Q: The target is a bacterial pyridoxamine 5'-phosphate oxidase N-terminal domain-containing protein, with this sequence: MHNLVDQARQIVEENRYMTIATAAPDGKPWISPVFFAYDSDYNLFWVSNKNSLHSKLIRQNPRAAIVIFDSKAGEGEGDAVYFDTLVHELEDLDEIRAAMKVLGKRVTKDEFRVKSVEEVTKAAAWRIYKAMPQVVSKLTTGEYINGQYVDKRVEISLN

The starting design is a 71-residue minibinder: SELVRRILRAVLVESPNLDFDEQLAQIRQQAQARGLSAGEAERLAQAYESLLSDSPDGFPIYKRMKSELSQ

A model of the two together, with the target as the first chain:
Amino acid sequence: MHNLVDQARQIVEENRYMTIATAAPDGKPWISPVFFAYDSDYNLFWVSNKNSLHSKLIRQNPRAAIVIFDSKAGEGEGDAVYFDTLVHELEDLDEIRAAMKVLGKRVTKDEFRVKSVEEVTKAAAWRIYKAMPQVVSKLTTGEYINGQYVDKRVEISLN
Amino acid sequence: SELVRRILRAVLVESPNLDFDEQLAQIRQQAQARGLSAGEAERLAQAYESLLSDSPDGFPIYKRMKSELSQ
């Protein structure tokens, strides 16, 4: 369990993009890779156009599934962390300022930082989104418990 | 092109308080005011929308575009 948690933390730290799965009311899936940052509670943050399809879908249904994995890993060495989340578009100025600091630690080029709240609120087309993990899972080998095969994902706590 | 640059400058730099739908409408208006057909104006607006909505790097692209248009 501790080894899985350390591996999951490393995957989150070492990958710069994550993939967000959203769904339309009729169940049609939508998939969106985004650059992300995270805080000490492993809330996940990104910046998107508020009129993107994934942003519109989130406003209709704040549930999103998220995966983080290294797509360049060798065959047989693939690994992943999975998040069941509730997503909020940030509107509160104090929350926005805190998220700007979180994002700023992960952005490597200063020109791409959110430099003011005005860039991500009110008239701006852009918003900061925060995904709050409800369940976090780490990929591992499946096992049998009482004659039943248990899923290959094990729930973990990153805190 | 210089024409597309002038259209985008008018929308992104000279009109800083437009929301995204207003930006798309202004792109169409500015394009037609400068001699593009309605079809060409719509193509430009759709290209702008797709670039900024569908790219995993949409915000960085926007920031660079706005900076370059301000020079």

How does it sit on the target?

A: Every structure and binding effect here is a prediction, with no binder made or tested in the lab. The binder's fourth helix supplies many of the contacts. Its F59 lies against target V47, V114 and W126, its P60 against F112, and its Y62 against W126. Binder K63 and R64 form salt bridges with target E119 and E111, respectively.

In the preceding loop, binder P56 rests on target Y17 and P33, and D57 hydrogen-bonds to that tyrosine. From the third helix, L52 meets target W126 and S53 meets target S52. From the second, F20 lies against target N49, N51 and A125.

Q: The first trial combines N17T, L18R and K63P. Binder N17 and L18 only graze target A123, while K63 pairs with target E119 and hydrogen-bonds to the backbone of R113. What does this do to predicted affinity?

A: It reduces it sharply. No reliable bound arrangement emerges, so there are no new contacts to describe. Proline cannot make lysine's polar contacts and tends to disrupt helices, which makes K63P a natural suspect, but its effect cannot be separated from the other two. The starting design remains the current lead.

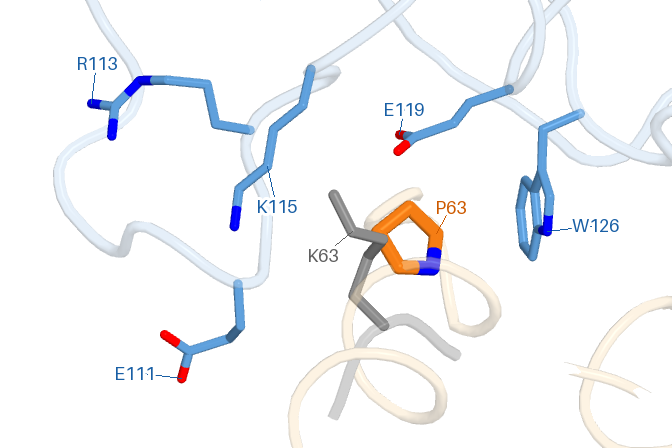
K63P is shown with target R113, E119 and their neighbors, with the old side chain in gray, the new one in orange and target residues in blue. Only one of the repeated predictions is pictured each time, with dashes for its possible hydrogen bonds; the text follows the consensus of the predictions, so the two can differ.

Q: Binder F20 lies against target N49, N51 and A125. Does the F20Y variant hold on more tightly?

A: Seemingly not; its predicted grip stays similar. Tyrosine meets the same three residues, and its added hydroxyl appears to find no hydrogen-bond partner on the target. The mutation is not kept.

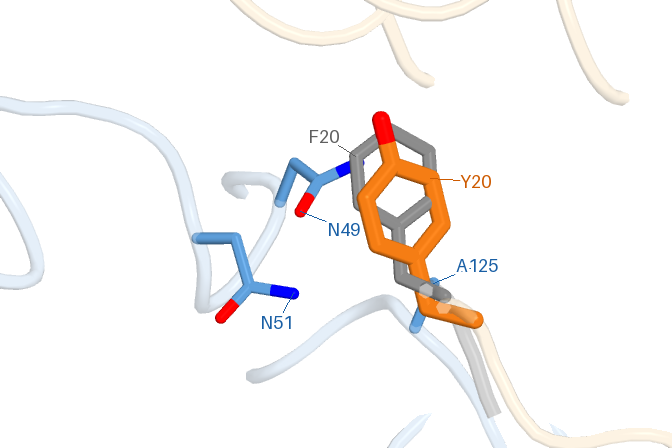
F20Y is shown with target N49, N51 and A125.

Q: Binder N17 sits in a loop, just brushing target A123. Is N17S a good or bad idea for binding?

A: Neither, really. Predicted binding holds steady, and N17 stays. Serine brushes A123 just as lightly, so this exchange of small polar residues probably happens too near the edge to matter.

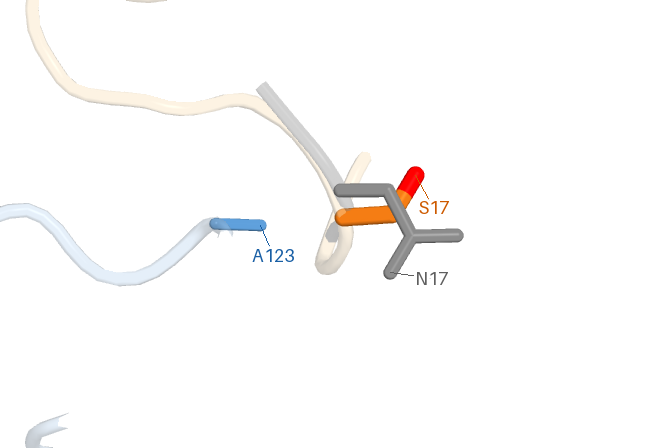
N17S is shown with target A123.

Q: Back to the F20 ring, against target N49, N51 and A125. Explain briefly how F20I changes binding.

A: It leaves predicted binding about as is, and is not adopted. Isoleucine keeps the contacts with N51 and A125 but loses N49. That suggests a nonaromatic hydrophobic side chain can serve here, and that touching N49 from this position is dispensable.

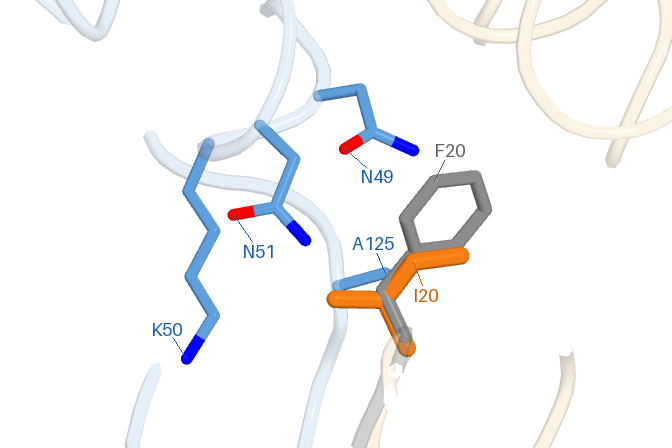
F20I is shown with target N49, K50, N51 and A125.

Q: Binder P60, early in the fourth helix, touches only target F112. What does P60F do to affinity?

A: It raises it, according to the prediction. Phenylalanine keeps the F112 contact and also reaches target F35 and V107. Together these form a hydrophobic patch, and the larger ring probably buries greasy surface that the compact proline cannot cover. The P60F design becomes the current lead.

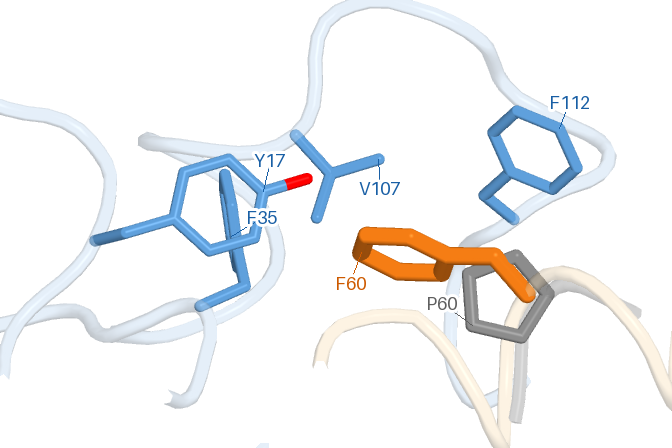
P60F is shown with target Y17, F35, V107 and F112.

Q: Binder S53, in the third helix, rests against target S52. Does the S53T variant hold on more tightly?

A: Seemingly yes; its modelled grip tightens. Threonine touches target N49 as well as S52, and a hydrogen bond involving the backbone forms with S52. The extra methyl group plausibly gives a snugger fit while the hydroxyl keeps the side chain suited to polar neighbors. S53T joins P60F in the current lead.

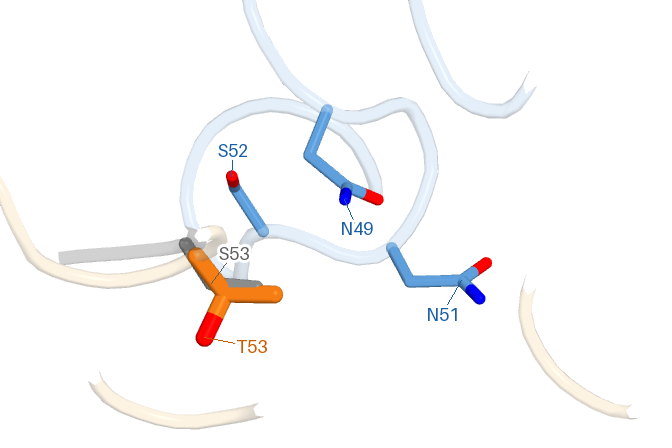
S53T is shown with target N49, N51 and S52.

Q: Now F59Y, Y62K and K63S together. Binder F59 contacts target V47, V114 and W126, and Y62 also lies on W126. K63 touches target F112, bonds to the R113 backbone and pairs with E119. Good idea or bad idea?

A: Bad idea; predicted binding drops steeply, and the set is discarded. Y59 keeps its neighbors and adds a hydrogen bond to target E119, and K62 still touches W126. S63, however, retains only F112, losing both the salt bridge and the backbone bond. Elsewhere, binder T53 loses its hydrogen bond and P56 leaves target Y17.

Losing the lysine's polar contacts may be costly, as may putting a hydroxyl among hydrophobic residues or removing a ring from W126. The trial does not distinguish these explanations.

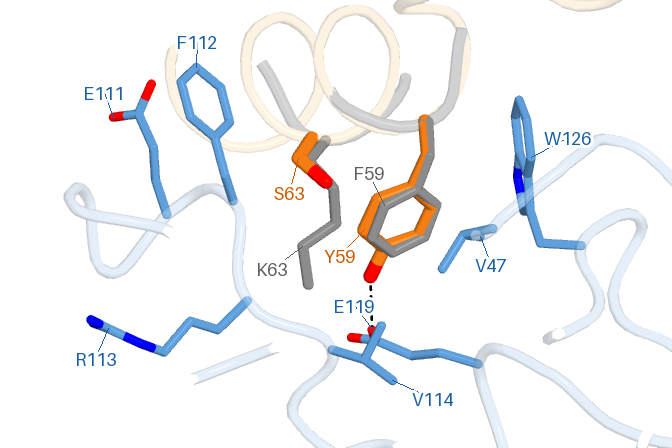
F59Y and K63S are shown with target V47, F112, R113, V114, E119 and W126.

Q: Binder D57 sits against target Y17 and hydrogen-bonds to it. How does D57L change binding?

A: It erodes predicted binding severely, so D57 stays. Leucine still touches Y17, but its side chain cannot form a hydrogen bond. The T53 bond to target S52 also disappears, and binder K63 fits less closely against target E119. A greasy side chain appears to be a poor substitute for the carboxylate, with effects reaching beyond the loop.

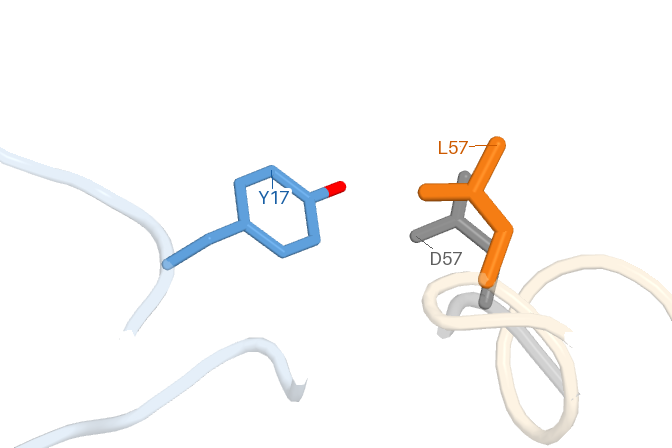
D57L is shown with target Y17.

Q: The next trial combines R43A, T53A and Y62L. Binder R43 has no lasting target contact, T53 meets target N49 and S52, and Y62 lies on target W126. What happens to affinity?

A: The predicted affinity falls a long way, and the current lead stands. A43 also lacks a lasting contact, L62 still touches W126, and A53 only skims N49 and S52, without the hydrogen bond. Binder F20 loses target N51, K63 loosens against E119, and R64 loses its salt bridge to E111. Smaller side chains at 53 and 62 may let the binder shift, though no single mutation can be blamed.

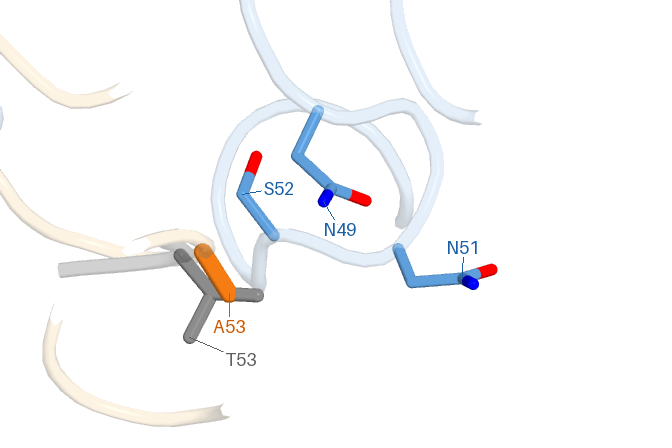
T53A is shown with target N49, N51 and S52.

Q: Returning to D57 and its hydrogen bond with target Y17, does the D57F variant hold on more tightly?

A: Seemingly not; its predicted grip loosens, and it is set aside. Phenylalanine lies against Y17 without the bond. Binder P56 loses its own contact with Y17, T53 loses its hydrogen bond, and K63 sits less closely on target E119. Contact between the two rings apparently cannot replace what aspartate provides.

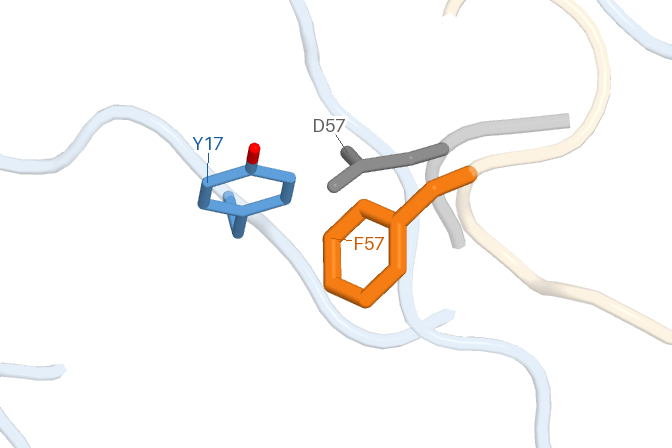
D57F is shown with target Y17.

Q: D57N swaps that same aspartate, still bonded to target Y17, for an amide of similar size. Good idea or bad idea?

A: Bad idea; computed binding drops, and aspartate is retained. Asparagine does hydrogen-bond to Y17, but otherwise sits less closely against it, and the T53 bond to target S52 is lost. So a hydrogen bond alone seems insufficient. The charged carboxylate may be a stronger acceptor or may hold the loop in a better shape.

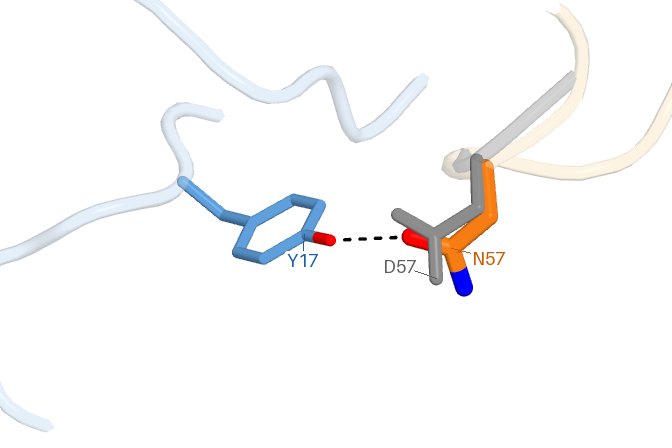
D57N is shown with target Y17.

Q: Consider D19E, F20W and Q32E. Binder D19 grazes target A123, F20 meets target N49, N51 and A125, and Q32 makes no consistent contact. Briefly, how does the set change binding?

A: It boosts predicted binding, and all three mutations enter the current lead. The longer E19 settles against A123, W20 contacts N51 and A125 but no longer N49, and E32 has no consistent target contact. Extra reach at 19 or a broader ring at 20 could improve the fit, but neither is tested alone. The T53 hydrogen bond disappears despite the gain, so it is apparently not essential.

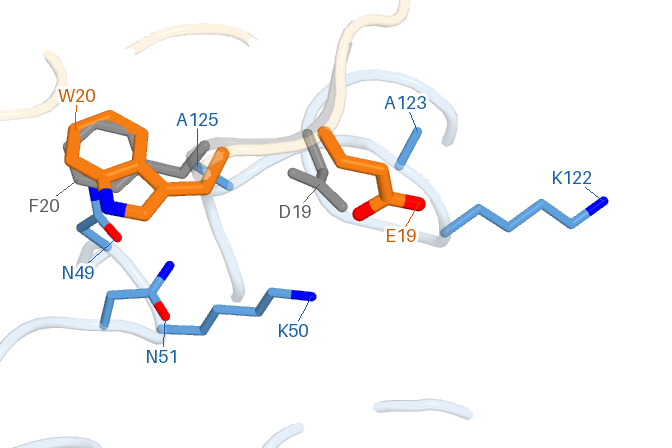
F20W and D19E are shown with target N49, N51, A123, A125 and their neighbors.

Q: In this updated lead, D57 still touches and hydrogen-bonds to target Y17. What does D57L do to affinity here?

A: It reduces the predicted affinity, though less drastically than before, and is not kept. Leucine again touches Y17 without bonding to it. Binder K63 gains contact with target F112, and R64 moves away from the like-charged target K109, but these shifts evidently do not make up for losing the aspartate.

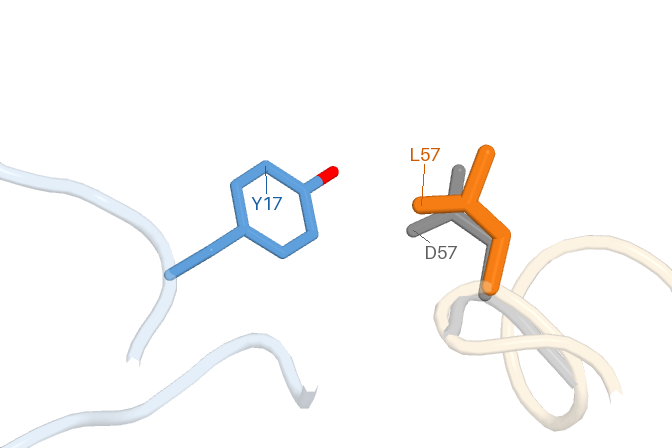
D57L is shown beside target Y17.

Q: Now take E19D, D57L and S67A together. Binder E19 rests on target A123, D57 bonds to target Y17, and S67 has no steady contact. Does this variant hold on more tightly?

A: Seemingly not; its predicted grip loosens greatly, and the current lead is unchanged. D19 only grazes A123, L57 touches Y17 without the hydrogen bond, and A67 makes no steady contact. The loss exceeds that from D57L alone in the same lead. This hints that glutamate's reach at 19 is useful, although E19D is not isolated.

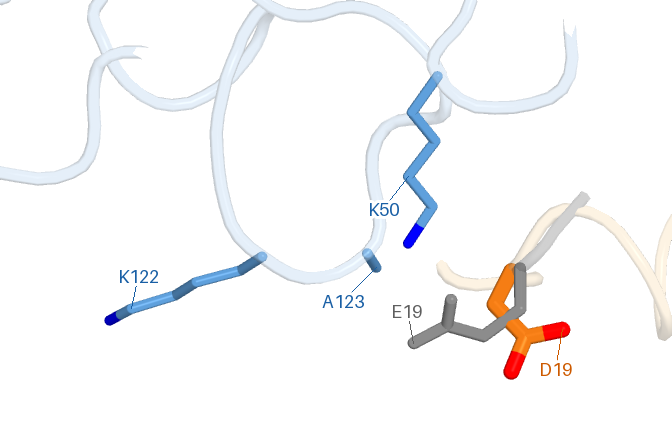
E19D is shown with target K50, K122 and A123.

Q: Binder R64 pairs with target E111 and lies against F112, close to the positively charged target K109. Is R64K a good or bad idea?

A: Neither, really. Modelled binding holds steady, and R64 stays. Lysine only brushes F112, giving up the salt bridge but also the proximity to K109. The lost attraction and the relieved repulsion may roughly cancel, or these contacts may simply contribute little.

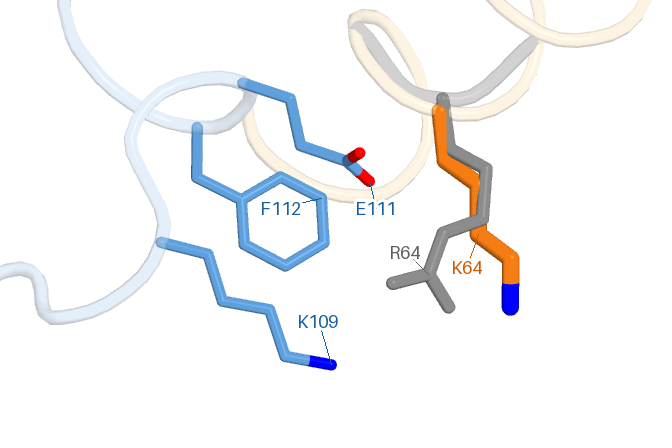
R64K is shown with target K109, E111 and F112.

Q: Binder S67, in the fourth helix, has no steady contact with the target. Explain briefly how S67A alone changes binding.

A: It leaves predicted binding essentially as is, and is not carried forward. Alanine makes no steady contact either. This also suggests that S67A is not the main reason for the extra loss when it accompanies E19D and D57L.

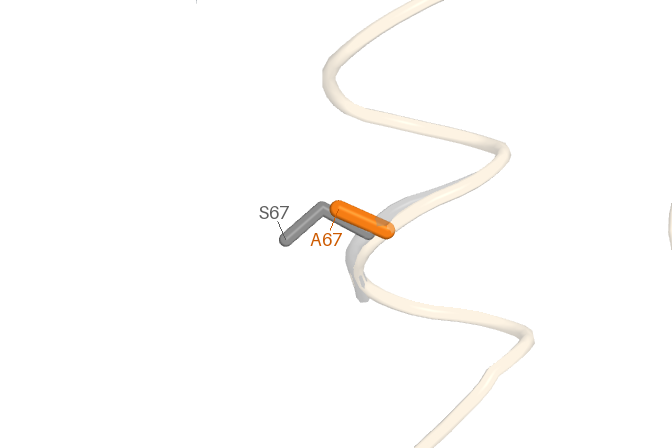
S67A is shown with no target residue close enough to be drawn.

Q: What does D57H, replacing the aspartate that hydrogen-bonds to target Y17, do to affinity?

A: It reduces it in the prediction, so D57 remains. Histidine touches Y17 but forms no hydrogen bond with it. Binder P56 gains a backbone-to-backbone hydrogen bond with target F35, which appears not to compensate. As with leucine, phenylalanine and asparagine, the likely shortcoming is the absence of a small, negatively charged side chain.

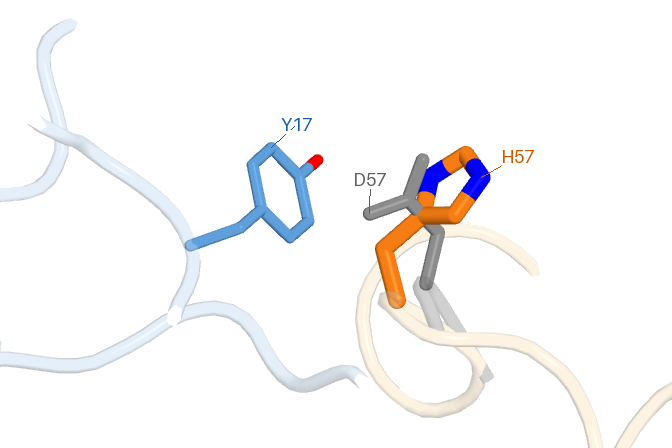
D57H is shown with target Y17.

Q: Which design comes out best overall?

A: The one carrying D19E, F20W, Q32E, S53T and P60F. It is predicted to bind far better than the starting design, with a confidently modelled interface. Its sequence is: SELVRRILRAVLVESPNLEWDEQLAQIRQQAEARGLSAGEAERLAQAYESLLTDSPDGFFIYKRMKSELSQ

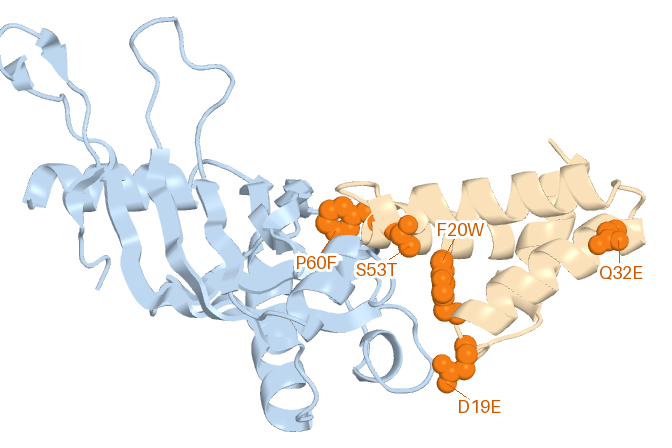
The whole final complex is shown with the target in pale blue, the binder in pale orange and the side chains that differ from the start as orange spheres.

Q: What does this target want from a binder?

A: The predictions favor a hydrophobic center surrounded by well-placed polar groups. The clearest single gains come from phenylalanine at binder position 60, covering target F35, V107 and F112, and threonine at 53, fitting against target N49 and S52. At 57 they favor aspartate, bonded to target Y17; leucine, phenylalanine, histidine and even asparagine are substitutions to avoid.

The best design also keeps F59 against target V47, V114 and W126, L52 and Y62 on W126, P56 on Y17 and P33, and K63 engaging E119 and the R113 backbone. Changes at 59, 62 and 63 fare badly, but only appear in combinations, so keeping those residues is a precaution.

At the edge, the predictions favor E19 against target A123 and W20 against N51 and A125, as part of a set with E32. Position 20 tolerates several bulky side chains, and conservative swaps at binder positions 17, 64 and 67 make little predicted difference.